# A minibinder and its mutants against antibiotic biosynthesis monooxygenase

The starting design is a 93-residue minibinder that lays helices 1, 3 and 4 against a mostly helical face of its target, an antibiotic biosynthesis monooxygenase from Pseudomonadota.

Target sequence: MILEIAHFRIQSSADNPGFEAAFAIAQIILASMPGYLGHELHRCIEDPCEYRLLVHWNTVQDHIKGFRESARFAEWRALLQPFFAAPPSAAHYEARFTSHPSC

Starting design: NNNAPPSSIRKLVKGLRSLKRQLAKKLPDVEELEEQFKRYTEESPAAKNFSPELKEVMVAGGLLIRYANPDASEAEIKRKFDELAEQVAEANQ

Co-folded model of the target and the binder:
């Protein structure tokens, strides 16, 4: 299991409702991908044009080859692309320490 | 355009109309599916009072849910649709 963290910046905070609605639809595509384990979209409180998309994948290759190189990625990107102020970026992380409140 | 709709709504509607046209070519019985998701929209507490533009969003989203989940049961499709409606409502509060 690995974590992808993607960075989005949108053109204007006036677009938050439209972008988040577009993402709610686009995430249907993401959730259909092999190796997908879950995601969270976070909007930056200090700068509402900034978002982080956190996606858990089985492997880095499920993201890079499975999703990024798929026709499904083109569909995903087409829904979100009109909102982006800059090209999205992403990196992959493995967990080192995890701490949670008791269940 | 001084009286144009908000740009975020125009961007979303344009993208979804294109997606809906592409999905219509890939889905059997697309007219029946559109009527199904129009009905789901009117039955949804979250979505029944959406603007016409956001109701169009929900129908396109329903088609995408069907397309992306070819083996899902009708109950699972309905749950995914209702979850989408809640998220769209939250985004547009």
């Amino acid at each position: 299991m690995i974590l992808e963290i993607a960075h989005f910046r949108i053109q204007s905070s006036a677009d938050n409702p439209g972008f988040e609605a577009a993402f709610a639809i686009a995430q249907i595509i993401l959730a259909s991908m092999p190796g997908y384990l879950g995601h969270e979209l976070h909007r930056c409180i200090e700068d509402p044009c900034e978002y982080r998309l956190l996606v858990h994948w089985n492997t880095v290759q499920d993201h890079i080859k499975g999703f990024r190189e798929s026709a499904r990625f083109a569909e995903w990107r087409a829904l979100l692309q009109p909102f982006f102020a800059a090209p999205p970026s992403a990196a992959h992380y493995e967990a080192r320490f995890t701490s949670h409140p008791s269940c | 355009n001084n009286n144009a709709p908000p740009s975020s709504i125009r961007k979303l509607v344009k993208g979804l109309r294109s997606l809906k046209r592409q999905l219509a070519k890939k889905l059997p019985d697309v007219e029946e599916l559109e009527e199904q998701f129009k009905r789901y929209t009117e039955e949804s507490p979250a979505a029944k009072n959406f603007s016409p533009e956001l109701k169009e969003v929900m129908v396109a989203g329903g088609l995408l849910i069907r397309y992306a989940n070819p083996d899902a049961s009708e109950a699972e499709i309905k749950r995914k649709f209702d979850e989408l409606a809640e998220q769209v409502a939250e985004a547009n509060q």

On binder helix 1, Leu12 meets target Ala21 and Ala22, while Leu16 and Leu19 meet target Leu79. Binder Lys11 and Lys26 form salt bridges with target Asp15 and Glu75, respectively. Helices 3 and 4 cover a hydrophobic patch around target Ile25 and Ile28. All structures and binding effects here come from a predictive model, not from experiments.

## The end of helix 4 and the middle of helix 1

In what direction, if any, would Asn92Leu move predicted binding?

Upward. Binder Asn92 rests against target Pro17, and leucine keeps that contact while also reaching target Ala21. Both are nonpolar, so they probably suit a hydrocarbon side chain better than an amide. Contacts also shift elsewhere, with binder Leu84 gaining target Ile28 and binder Val88 gaining target Ile25. The mutation is carried forward.

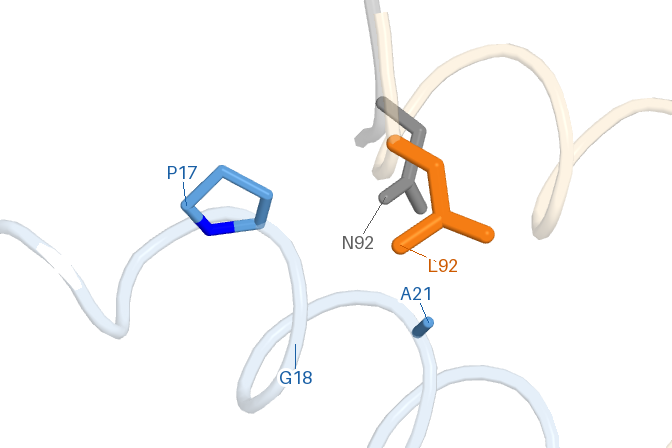
Asn92Leu, with the old side chain gray, the new one orange, and target Pro17, Gly18 and Ala21 blue. In every panel, a dashed line is a polar contact in that particular model; the discussion ignores those that don't recur across predictions.

What is Leu16Tyr expected to do to binding?

It weakens predicted binding and is dropped. Tyrosine keeps leucine's contacts with target Ile25 and Leu79 and adds a hydrogen bond to the backbone of target Ala22. However, binder Ser8 loses its bond to target Gly18, and binder Leu19 leaves target Glu75. The bulky ring may disturb how helix 1 sits.

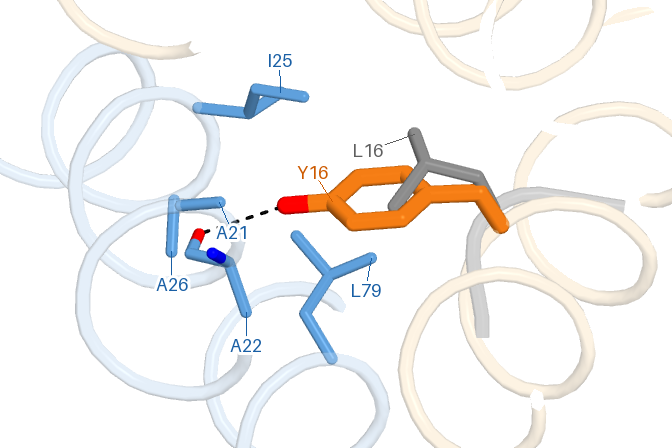
Leu16Tyr beside target Ala22, Ile25 and Leu79.

## Along helices 3 and 4

Does the Ala68Thr mutant outperform the best design so far in modelled binding?

No, they perform alike, so alanine stays. It only grazes target Ile28, Ser32 and Arg72, whereas the larger threonine settles against the first two. The closer fit brings no evident benefit.

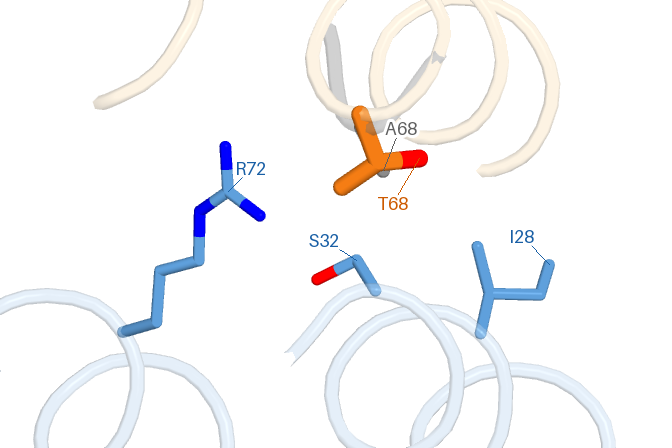
Ala68Thr beside target Ile28, Ser32 and Arg72.

Does Tyr67Lys favor predicted binding or disfavor it?

Neither, it seems, and tyrosine stays. Its ring lies against target Arg72. Lysine instead forms a salt bridge with target Glu75 but brings its positive charge close to that arginine, so attraction and repulsion may cancel.

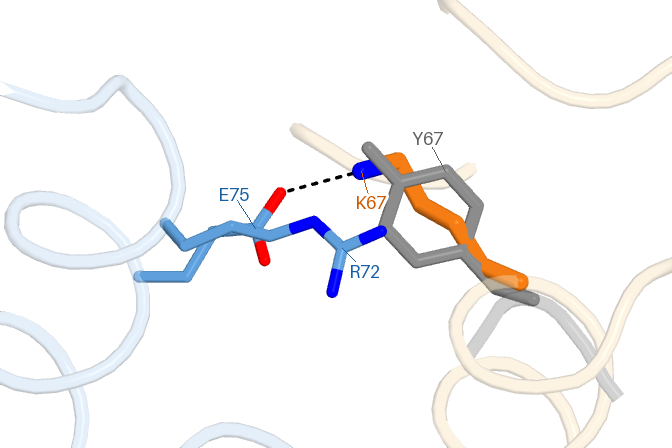
Tyr67Lys beside target Arg72 and Glu75.

What is the computed verdict on Gln87Arg with Val88Ala: tighter, looser or the same binding?

Looser, and neither is kept. Binder Gln87 hydrogen-bonds to target Gln27, which arginine merely brushes. Binder Val88 leans on target Ile25, whereas alanine only skims target Ala21. Either loss could matter, and this mutant cannot separate them.

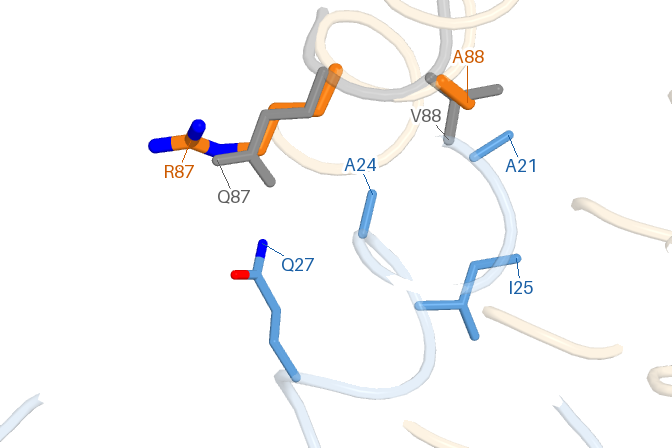
Gln87Arg and Val88Ala beside target Ala21, Ala24, Ile25 and Gln27.

Which way, if at all, would Leu64Phe move modelled binding?

Downward, so leucine stays. From helix 3 it spans target Ile25, Ile28 and Ile29. Phenylalanine loses target Ile28, and binder Val88 comes away from target Ile25. A flat, rigid ring probably fits these branched side chains less well.

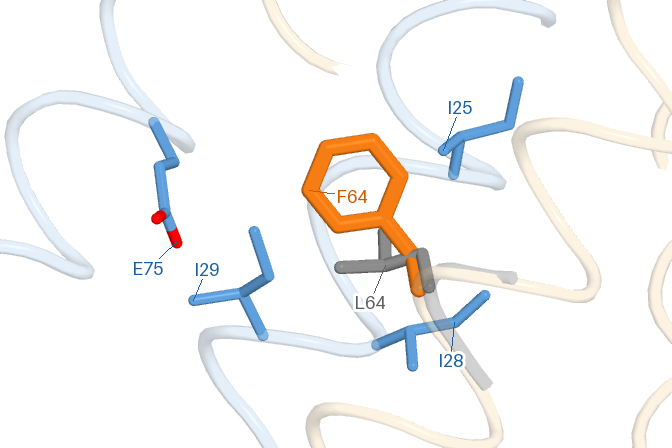
Leu64Phe beside target Ile25, Ile28 and Ile29.

## The loops and the face of helix 1

What does Pro5Ser do to predicted binding?

Nothing notable, and proline stays. In the binder's opening loop, proline rests on target Ala14, while serine hydrogen-bonds to that residue's backbone. Binder Ser8 also trades a hydrogen bond to target Gly18 for one to target Asp15. The exchanges appear to balance.

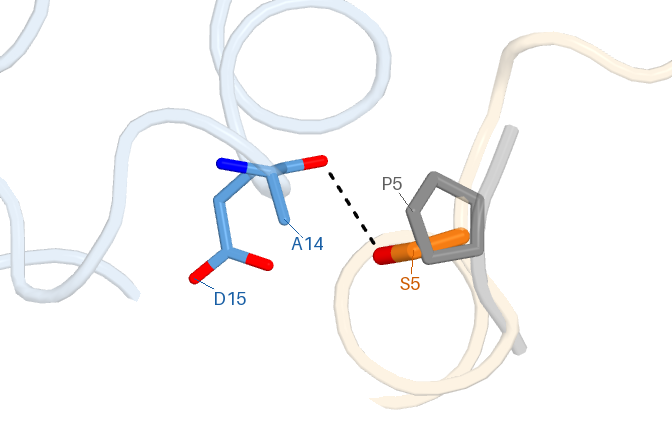
Pro5Ser beside target Ala14 and Asp15.

Is the Leu16Ala mutant predicted to outperform the best design so far at binding?

Yes, and the mutation joins Asn92Leu. Leucine contacts target Ile25 and Leu79, while alanine scarcely reaches the latter, so the local contacts do not explain the gain. Further along, binder Gln22 gains a hydrogen bond to the backbone of target Glu75. Given the tyrosine result, a smaller side chain may let helix 1 settle more comfortably.

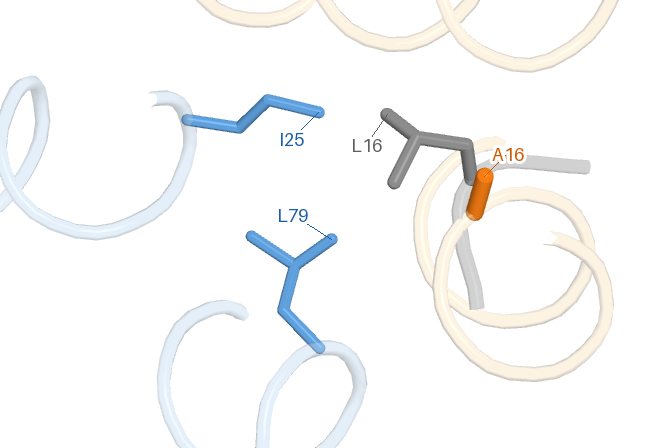
Leu16Ala beside target Ile25 and Leu79.

In the model, does Asn69Tyr favor binding or disfavor it?

Apparently neither, so it is left out. Binder Asn69, in the loop after helix 3, has no lasting contact with the target. Tyrosine reaches target Ser32, but this small polar residue may offer a ring little surface to bury.

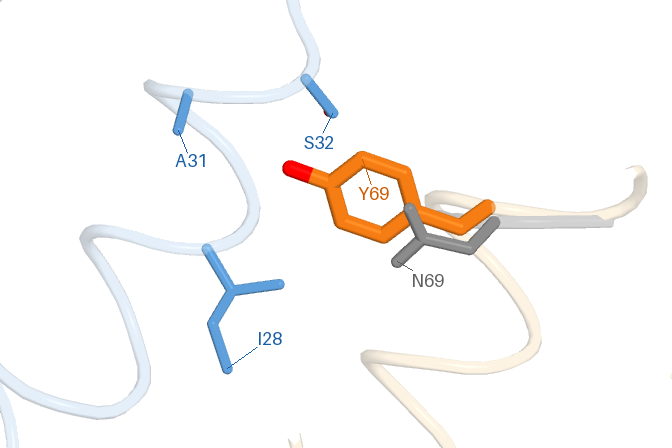
Asn69Tyr beside target Ile28, Ala31 and Ser32.

Is predicted binding tighter, looser or the same with Gly15Ala?

The same, and glycine stays. It sits lightly by target Ala78, Leu79 and Pro82. Alanine's methyl group makes firmer contact with the leucine, but binder Lys11 loses target Pro82, perhaps offsetting the gain.

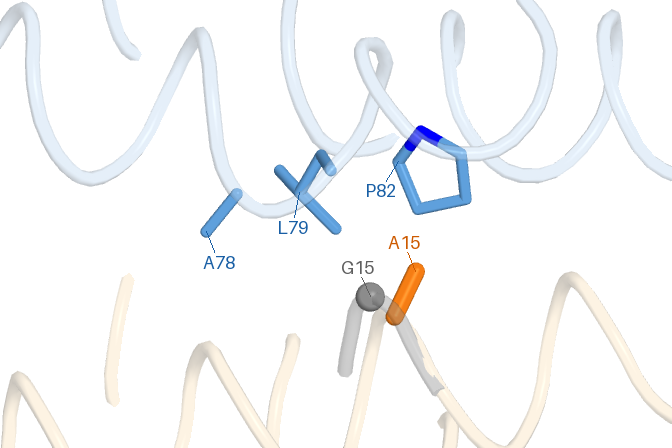
Gly15Ala beside target Ala78, Leu79 and Pro82.

In what direction, if any, would Ser7Glu together with Gly15Ala move computed binding?

It stays put, and neither is kept. Binder position 7 hardly engages target Asp15 as either serine or glutamate, which may explain why the added like charge is tolerated. Binder Ala15 again meets target Leu79, while binder Lys11 again loses target Pro82.

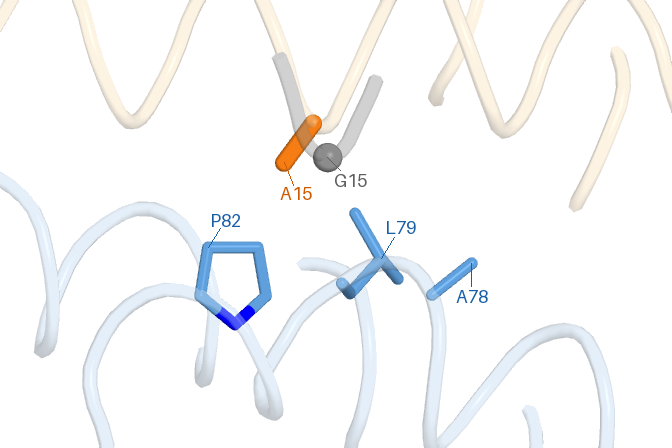
Gly15Ala with target Ala78, Leu79 and Pro82.

## Around the rim

What do Pro5Ser and Gln22Leu together do to binding?

Predicted binding holds steady, so the pair is set aside. Serine again replaces proline's contact with a hydrogen bond to the backbone of target Ala14. On helix 1, leucine keeps glutamine's contact with target Ala74 and lies against target Glu75, but its side chain cannot hydrogen-bond to the backbone there. Nonpolar contact may compensate.

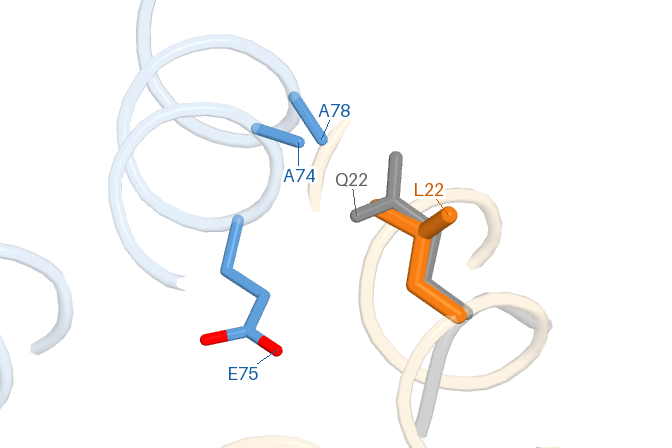
Gln22Leu beside target Ala74, Glu75 and Ala78.

Does the mutant with Ala16Val and Ala91Leu beat the best design so far in modelled binding?

No, they perform alike, and both alanines stay. Binder Val16 only brushes target Ile25 and Leu79, much as alanine brushes the latter. On helix 4, Leu91 meets target Glu20 and Ala21, which alanine already reaches, so its extra bulk finds no new partner.

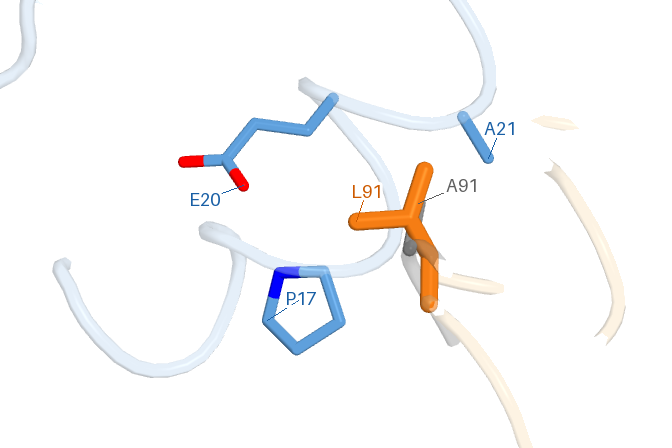
Ala91Leu beside target Pro17, Glu20 and Ala21.

Does combining Pro5Ser with Ala68Ser favor predicted binding or disfavor it?

It favors it, and both are carried forward. Binder Ser5 bonds to the backbone of target Ala14, and binder Ser68 turns alanine's glancing contact with target Arg72 into a hydrogen bond. Threonine makes no such bond, and Pro5Ser is neutral in earlier mutants, so the arginine bond is a plausible contributor. Without a test of Ala68Ser alone, however, the credit belongs to the pair.

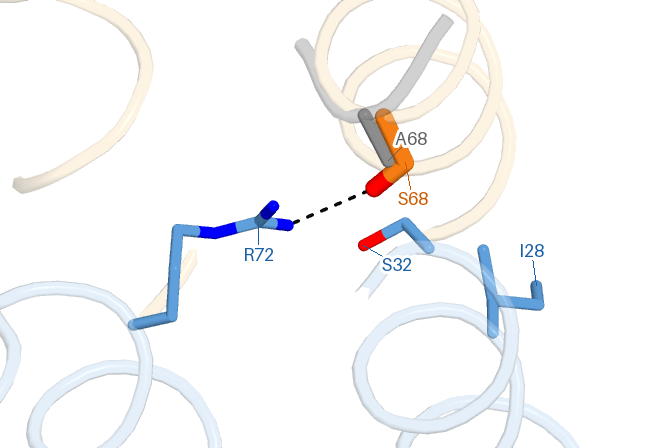
Ala68Ser beside target Ile28, Ser32 and Arg72.

## Near target Gly18

What is the predicted verdict on Leu12Met: tighter, looser or unchanged binding?

Unchanged, and leucine stays. It touches target Ala21 and Ala22, whereas the more flexible methionine touches target Gly18, Ala21 and Phe83. Binder Ser8 meanwhile loses hydrogen bonds to target Asp15 and Gly18, possibly cancelling any benefit of the longer reach.

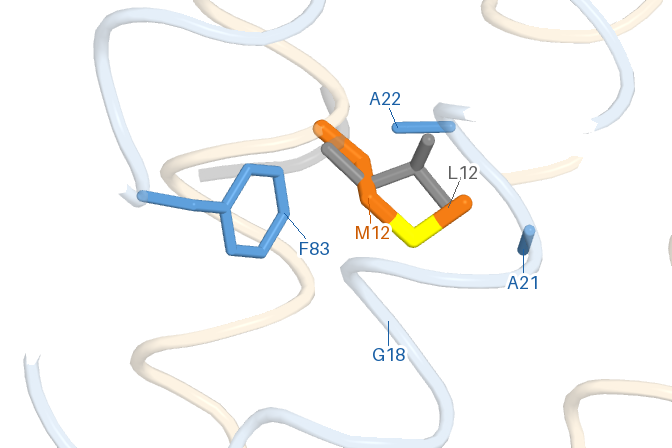
Leu12Met beside target Gly18, Ala21, Ala22 and Phe83.

Which way, if any, would Ala4Ile with Val57Ile shift expected binding?

Neither way, and neither is kept. Binder position 4, in the opening loop, trades target Pro17 for target Gly18. On helix 3, position 57 only grazes target Ile25 with either side chain. Contacts seem to be rearranged rather than improved.

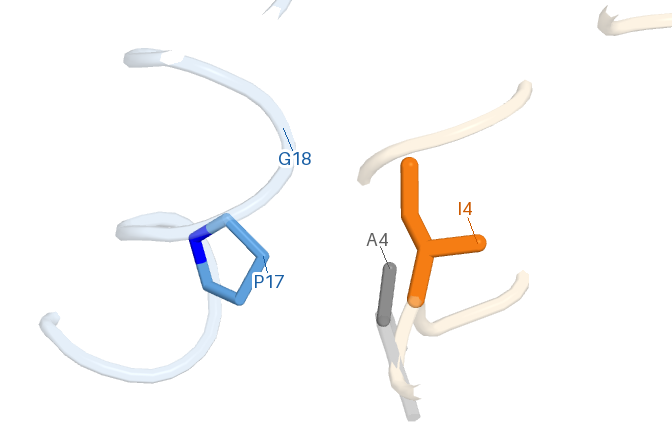
Ala4Ile beside target Pro17 and Gly18.

## Facing target Ala21 and Ala74

What does Val88Ala alone do to computed binding?

Nothing notable, so valine stays. It now only skims target Ala21, Ala24 and Ile25, and alanine still skims the first. This casts suspicion on Gln87Arg in the earlier pair, although valine has a firmer contact with target Ile25 to lose in that design.

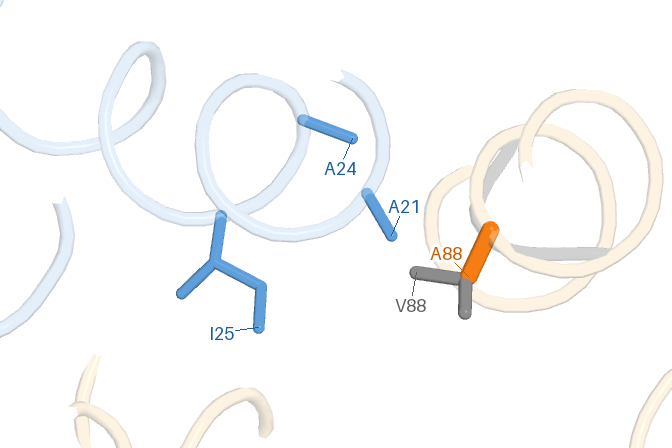
Val88Ala beside target Ala21, Ala24 and Ile25.

Does Gln22Leu alone outperform the best design so far in predicted binding?

No, they perform alike, and glutamine stays. Both side chains lie against target Ala74 and Glu75. Only glutamine hydrogen-bonds to the backbone of target Ala74, so that bond appears replaceable.

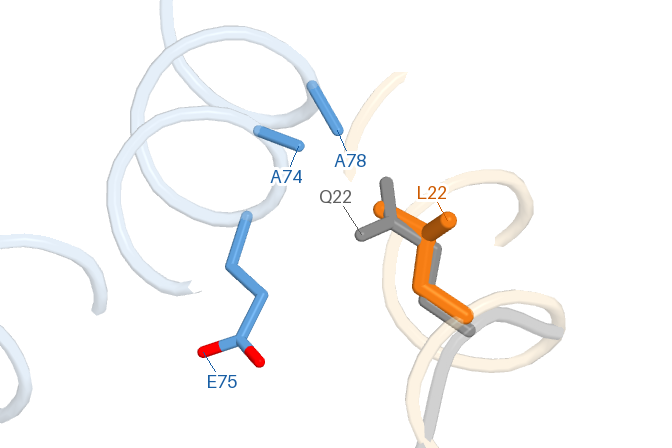
Gln22Leu with target Ala74, Glu75 and Ala78.

## The whole interface

The best design overall carries Pro5Ser, Leu16Ala, Ala68Ser and Asn92Leu, and its predicted binding is far better than the starting design's, with a confidently modelled interface.

Final design: NNNASPSSIRKLVKGARSLKRQLAKKLPDVEELEEQFKRYTEESPAAKNFSPELKEVMVAGGLLIRYSNPDASEAEIKRKFDELAEQVAEALQ

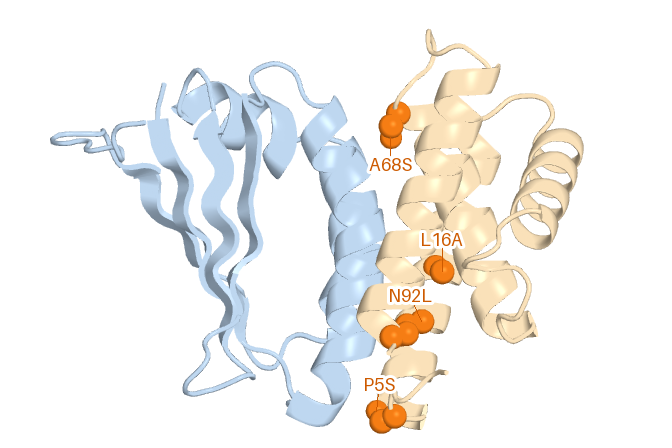
The final complex, with the target pale blue, the binder pale orange and the side chains that differ from the start as orange spheres.

The predictions favor a binder with an aliphatic center: Leu64, Ile65 and Leu84 over the target's isoleucine patch, Leu12 at target Ala21 and Ala22, Leu19 at target Leu79, and Leu92 at target Pro17 and Ala21.

Around that center, the favored design has polar partners. Binder Lys11 and Lys26 pair with target Asp15 and Glu75, and binder Ser8 bonds to target Asp15 and Gly18, though no mutant probes these positions. Binder Gln87 bonds to target Gln27, and serines at binder positions 5 and 68, favored together, bond to target Ala14 and Arg72.

The predictions also favor a small side chain at binder position 16, where alanine does well and valine appears tolerated. They argue against leucine or tyrosine there, phenylalanine at position 64, and Gln87Arg combined with Val88Ala. Extra bulk at binder positions 4, 15, 57, 69 and 91 brings no predicted gain.